# Fitting a nanobody to a CheX-like protein

A tryptophan sits in a loop of the target, at one end of a site that runs across helices dotted with acidic and hydrophobic side chains. The target is a chemotaxis phosphatase CheX-like domain-containing protein from *Dethiosulfatarculus sandiegensis*, and the binder is a 113-residue nanobody. Every structure and binding effect here is computed rather than measured.

The target: MYFMVPEEMPDLLDERGDDFKGSWFQSNLSANRDSITIKIWAWGPAELARILSANILSCEPEEVEDSDMMDAYGEMLNIVVGSVLTAIDPKGEWQMGLPDSSHVPAEDLGPAFAQAQEHLFYDLEEYPFICGWRLHRK

The starting nanobody: DVQLVESGGGLVQPGGSLRLSCAASESLYGMGAMAWYRQGPGEQRELVAVILISGSTRYADSVKGRFTISRDNAKNMVYLLMSNLRPEDTAVYYCNRIGLDPWGQGTQVTVSS

Modelled complex:
């Protein structure tokens, strides 16, 4: 499980920030156990969403529809969170929700990232990918 | 660690229907996007249908309008309802997490008059 992100991701945004000024997408889901809720987010540019969607659907990138891209980060987030919970919670005591995905205009990225308390930054195929989380008790 | 078990295949006449099932073993937290594939004699495995965790679906042109993929997330089950079956639908059918190893043994569907 990747909870530590190489420092190169912040440098990627600093050096190539102009390359990612287009649309971004976010997805979030919640996992609950008793009075504890953890909310997890994923963010990434539309270009990465197209690549992920093409892989999921086993099609050419040109065949990917806009609605497919909306779902891409939710599918990824579901896999990641599901895998973590499977490893740490073999008895199934957490209840995992479904992803909720939306478009994020570039000017709204700051406020969007601020929803999470902690962030992990990834470099996926030369694209930024950000995962964030927040713990809430009761 | 997770195994996928396909079932529901059999011998059916042209125009008939079958419902395939896919059960996940030891998957407590969902499977994400799921798909059905098929492999006919001497052919490469081909994608038949995809269902996303959101419920969105996509179908191969050859089965569109005849096949329906669905899922029951509470039970970790994926289904393929096949209607108006044709001899060219004869194949071993596999469910999978979008082409990831390992694959199950599949379930044989034979459409023969």

That tryptophan is W94. In the starting model, Y29 of the nanobody's first binding loop, CDR1, rests against it and the target's G82, L85, T86, D89 and M96. CDR2 faces the target's acidic D68, D71 and E75, while CDR3 touches its I56.

## 1. M31L/A33P/L100E

Might M31L/A33P/L100E be expected to bind more poorly than the starting design? Yes, poorer binding is predicted.

In the original CDR1, M31 grazes target N78 and the A33 backbone hydrogen-bonds to target E75. L100, in CDR3, has no steady partner. The mutant cannot be placed reliably on the target. Proline may strain CDR1, but this result cannot separate the three mutations.

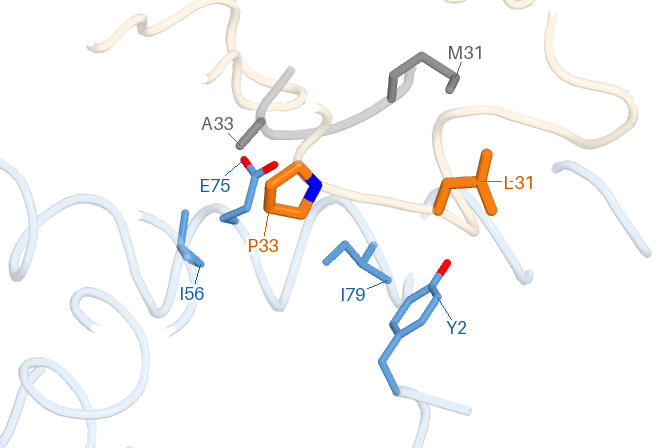
A33P and M31L near target I56, E75 and I79, with old side chains gray, new ones orange and target residues blue. These views use one predicted model apiece and draw its polar contacts as dashes; only those that persist from model to model count as bonds in the text.

## 2. L28K

True or false: L28K would cost the nanobody some binding. False; predicted binding is about the same.

L28 in CDR1 brushes the target loop from D89 to G92. Lysine settles against target K91 and G92, and nanobody I53 and L100 pick up target N78 and I79, respectively. These extra contacts bring no clear benefit, so leucine stays.

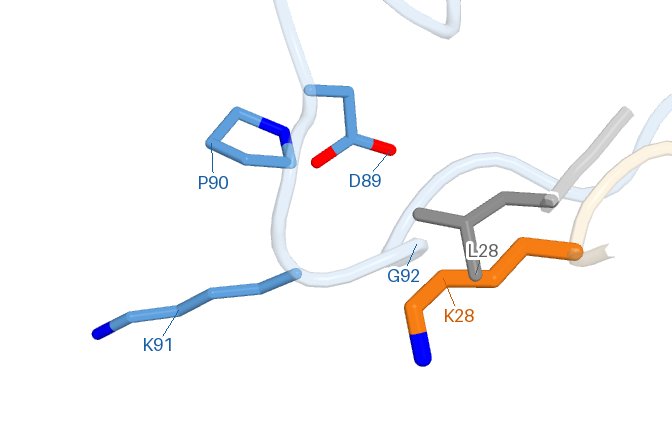
L28K beside target D89, P90, K91 and G92.

## 3. M31A/G32D/S54N

What's the verdict on M31A/G32D/S54N? Unfavorable: far weaker binding is predicted.

Beforehand, M31 skims target N78, the G32 backbone hydrogen-bonds to that same residue, and S54 in CDR2 bonds to target D71. Afterward, no convincing complex emerges. One possible reason is that aspartate replaces a flexible glycine with a negative charge near an already acidic surface.

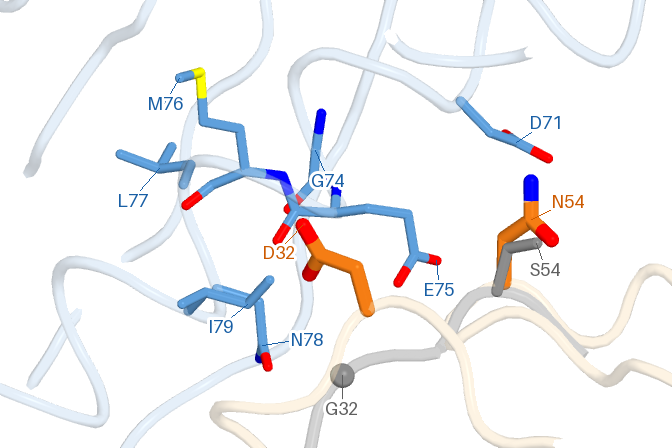
G32D and S54N, laid onto the earlier pose, near target D71, E75 and N78.

## 4. G30I/I98P/D101E

Tighter or looser binding after G30I/I98P/D101E? Looser, by prediction.

Of the original residues, only I98 in CDR3 has a steady partner, target I56. The mutant's position is uncertain, so its contacts offer no explanation. A branched isoleucine in place of G30 could crowd CDR1, though that is a guess.

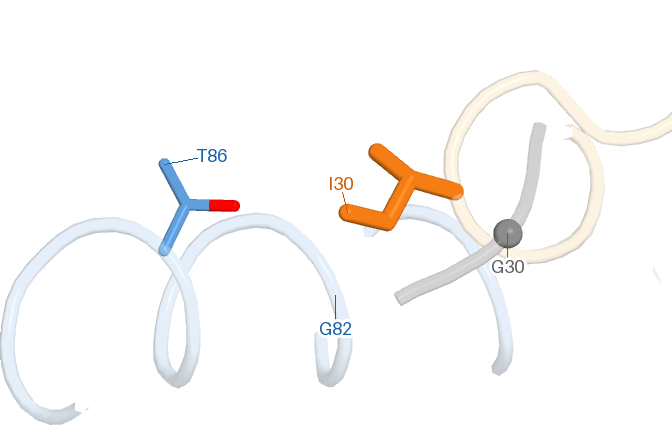
G30I near target G82 and T86.

## 5. Y29K

Is Y29K affinity-enhancing, affinity-reducing or neutral? It is computed to reduce affinity.

The tyrosine lies against the target patch around L85, W94 and M96, hydrogen-bonding to D89 and the W94 backbone. With lysine, the nanobody finds no dependable placement. The patch probably favors a broad ring with a polar tip over a flexible charged chain. The starting sequence remains the best design so far.

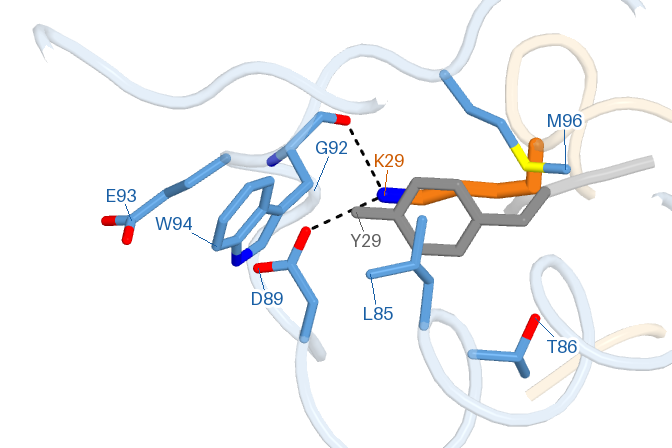
Y29K among target L85, T86, D89, W94 and M96.

## 6. L52R

With L52R, would the complex be more or less stable? More stable, the prediction says.

L52 in CDR2 sits against target D71 and E75, a greasy side chain among acids. Arginine keeps those contacts, reaches target I56, forms salt bridges with D68 and E75, and hydrogen-bonds to the D68 backbone. Matching the charge likely explains the gain.

The nanobody also shifts: its L100 meets target I79, its I53 leaves target L98, and its A33 trades the hydrogen bond to target E75 for packing. L52R is carried forward as the best design so far.

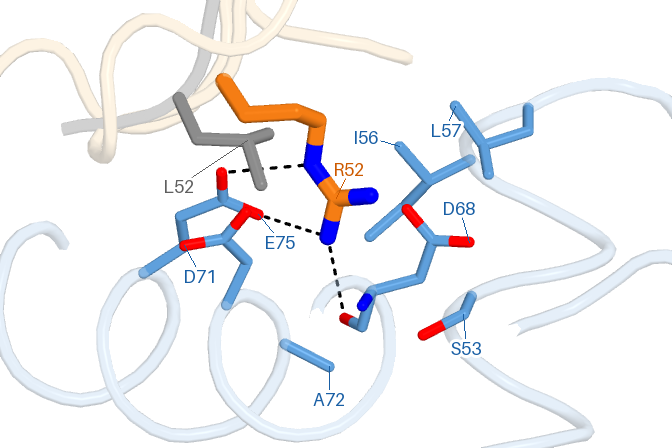
L52R with target I56, D68, D71 and E75.

## 7. A33P

Might adding A33P be expected to weaken binding? Yes, far poorer binding is expected.

A33 rests against target E75, and the proline mutant has no trustworthy pose. Losing the alanine's hydrogen bond to the target cannot be the explanation, because L52R already lacks it. More plausibly, proline's ring restricts the backbone at the end of CDR1.

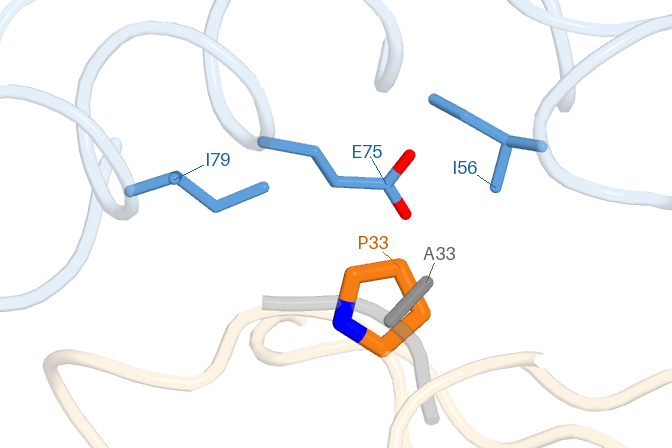
A33P near target I56, E75 and I79.

## 8. M31L

True or false: M31L would sacrifice some binding. True, predicted binding falls.

In the best design so far, the M31 backbone hydrogen-bonds to target N78. Leucine makes no lasting contact. Since the lost bond belongs to the backbone, the side chain may act indirectly, by shaping CDR1.

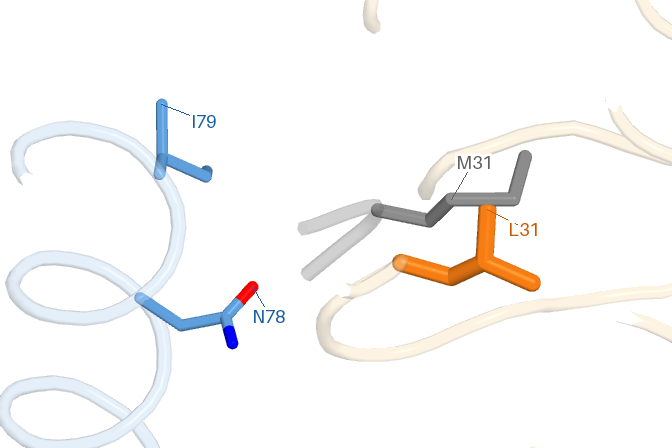
M31L beside target N78 and I79.

## 9. Y29V/G32N/R97T

What's the binding verdict on Y29V/G32N/R97T? Probably unfavorable: the prediction leans toward weaker binding.

Valine loses all of Y29's contacts. N32 only grazes target E75 and I79, without glycine's backbone bond to N78, and T97 in CDR3 gives up a faint touch on target I79. The nanobody moves, gaining contact between its L47 and target L57 but losing packing on target P99 and I79. The missing tyrosine is a reasonable suspect, though it is not tested alone here.

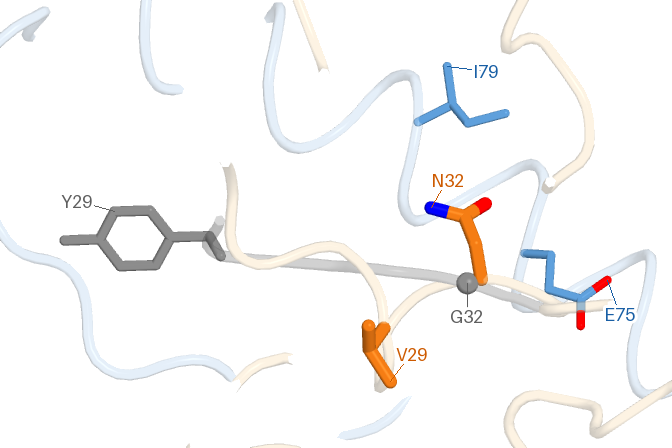
Y29V and G32N near target E75 and I79, with the old nanobody laid onto the new pose.

## 10. L28W

Does L28W make binding tighter or looser? Looser, as modelled.

Like leucine, tryptophan only skims target T86, so its bulk adds no real packing. Meanwhile, nanobody A33, R52 and L100 lose their packing against target E75, I56 and I79, respectively. The large ring may disturb the fit at a distance.

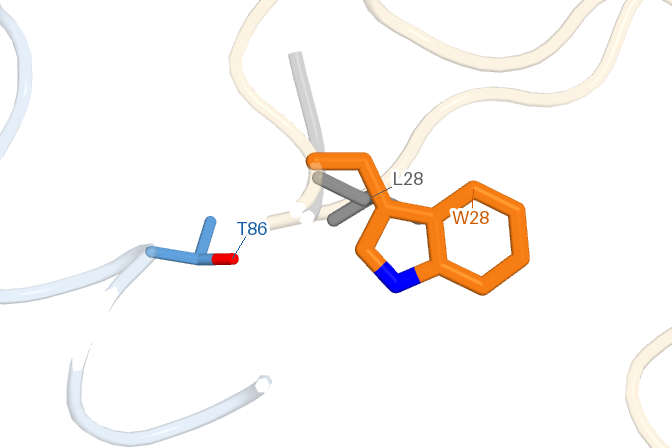
L28W beside target T86.

## 11. Y29S/G30N/S54D

Does Y29S/G30N/S54D enhance affinity, reduce it or leave it alone? It reduces predicted affinity sharply.

Y29 covers the patch by target W94, G30 lies lightly against target N78, I79, G82 and M96, and S54 bonds to target D71. The mutant yields no credible arrangement. Serine is probably too small to replace the ring, and aspartate may repel D71, but their shares of the loss are unknown.

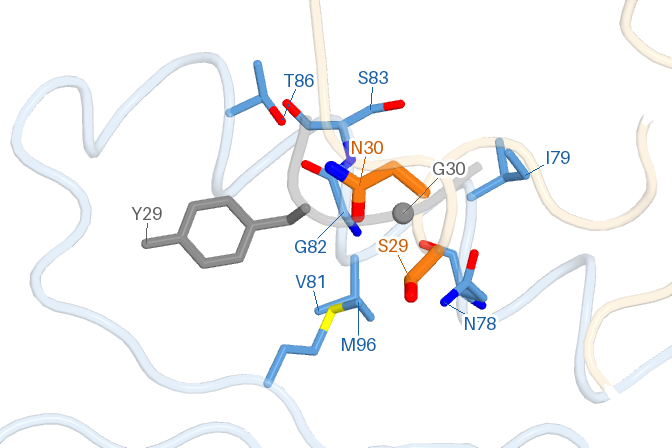
Y29S and G30N, laid onto the earlier pose, near target N78, G82, T86 and M96.

## 12. V50I/I53T/I98R

Would V50I/I53T/I98R make the complex more or less stable? Much less stable, by prediction.

V50 and I98 cover the target's hydrophobic L57 and I56. I53 nestles against target D71, E75, N78 and P99, with a backbone bond to E75. The mutant's contacts cannot be read with confidence, but polar threonine and charged arginine may both be poor substitutes for isoleucine's packing.

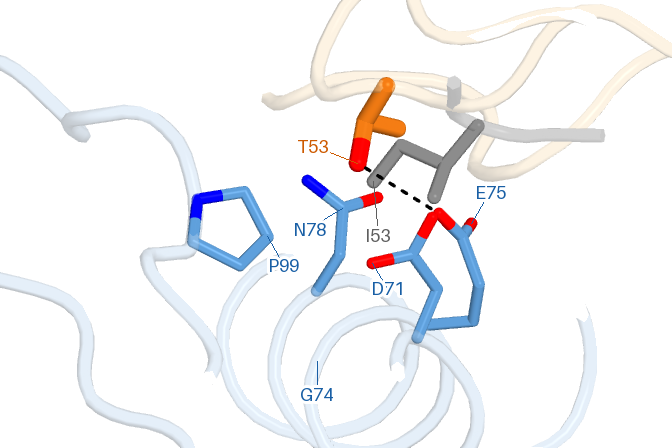
I53T among target D71, E75, N78 and P99.

## 13. S54R/I98P/G99H

Might S54R/I98P/G99H be expected to bind more poorly? No; it is predicted to bind far better.

R54 replaces serine's hydrogen bond to target D71 with packing and a salt bridge. In CDR3, P98 keeps the contact with target I56. Where glycine had no steady partner, H99 leans on target N55 and hydrogen-bonds to its backbone. Framework residue L47 also meets target L57, while nanobody A33 eases away from target E75.

Better charge pairing, a stiffer CDR3 and histidine's reach could all contribute, and none can take sole credit. All three mutations join L52R in the best design so far.

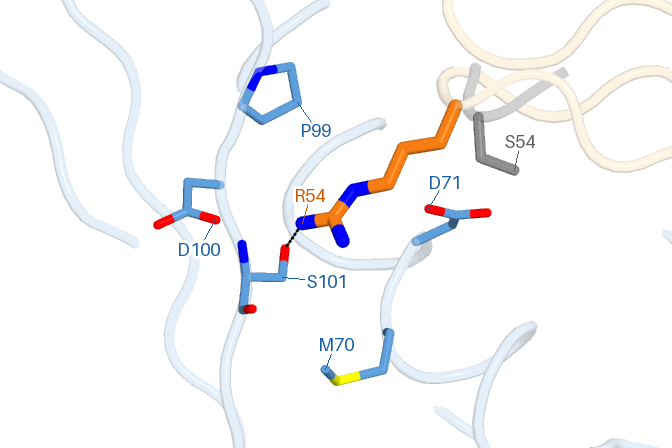
S54R near target M70, D71, P99 and S101.

## 14. S27F/L28W/A33P

True or false: S27F/L28W/A33P would cost this design some binding. True, and the predicted loss is large.

F27 loses serine's light touch on target T86, while W28 and P33 press more closely on target T86 and E75. The pose changes, bringing nanobody M31 to target L98 and R52 to target E65 and S67. However, Y29 loses its packing on target D89 and its hydrogen bonds to T86 and W94. The new contacts apparently fail to repay that disruption.

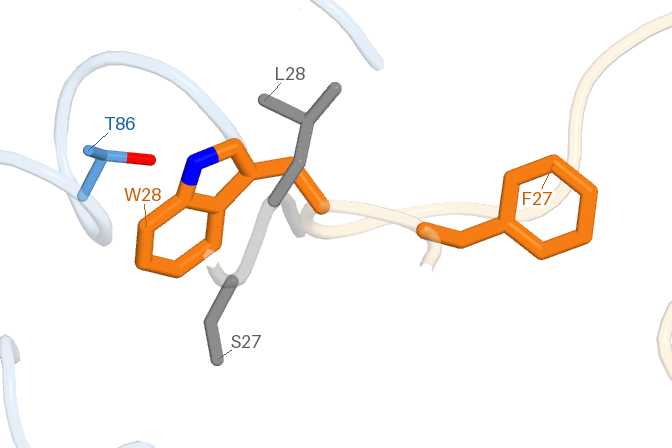
L28W and S27F beside target T86.

## 15. M31L/A33P/D101E

What's the verdict on M31L/A33P/D101E? Unfavorable: weaker binding is expected.

P33 sits more snugly than alanine against target I56 and E75, but L31 lacks methionine's backbone bond to target N78. Position 101 still has no steady partner. Nanobody I53 gains target L98, while Y29 loses its bond to target T86, L47 its contact with target L57, and R52 its salt bridge to target D68. The result fits the predicted losses from M31L and A33P individually.

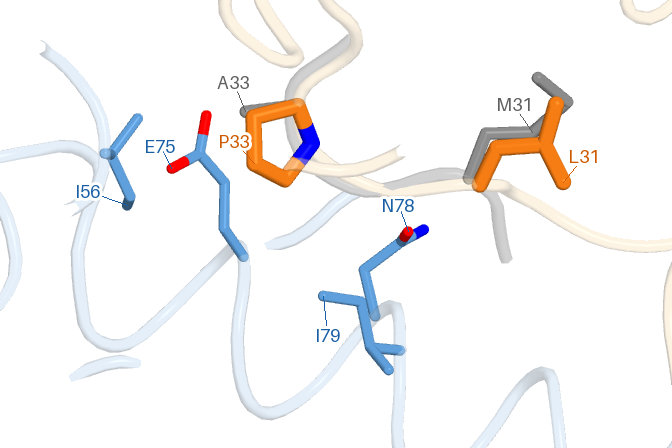
A33P and M31L near target I56, E75, N78 and I79.

## What this target wants

The best design overall is L52R/S54R/I98P/G99H. It is predicted to bind far better than the start, with moderate confidence in the modelled interface.

Its sequence: DVQLVESGGGLVQPGGSLRLSCAASESLYGMGAMAWYRQGPGEQRELVAVIRIRGSTRYADSVKGRFTISRDNAKNMVYLLMSNLRPEDTAVYYCNRPHLDPWGQGTQVTVSS

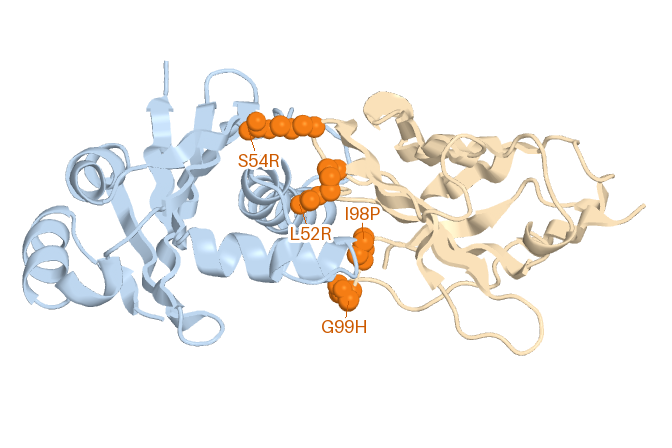
The final complex, with the target pale blue, the nanobody pale orange and side chains that differ from the start as orange spheres.

The predictions favor positive charge in CDR2, where R52, R54 and R58 meet the target's acidic D68, D71 and E75. The evidence is cleanest for R52, which was introduced alone. In CDR1, they favor tyrosine at 29 against the target's W94 patch, along with M31 and G32, whose backbones bond to target N78.

Nonpolar side chains complete the modelled fit: L47 and V50 on target L57, I53 by target P99, P98 on target I56 and L100 on target I79. H99 adds a polar link to target N55.

The predictions argue against replacing Y29, and against tryptophan at 28, leucine at 31 or proline at 33. Acids at nanobody positions 32 and 54 also look unpromising beside this acidic surface, although they appear only alongside other mutations.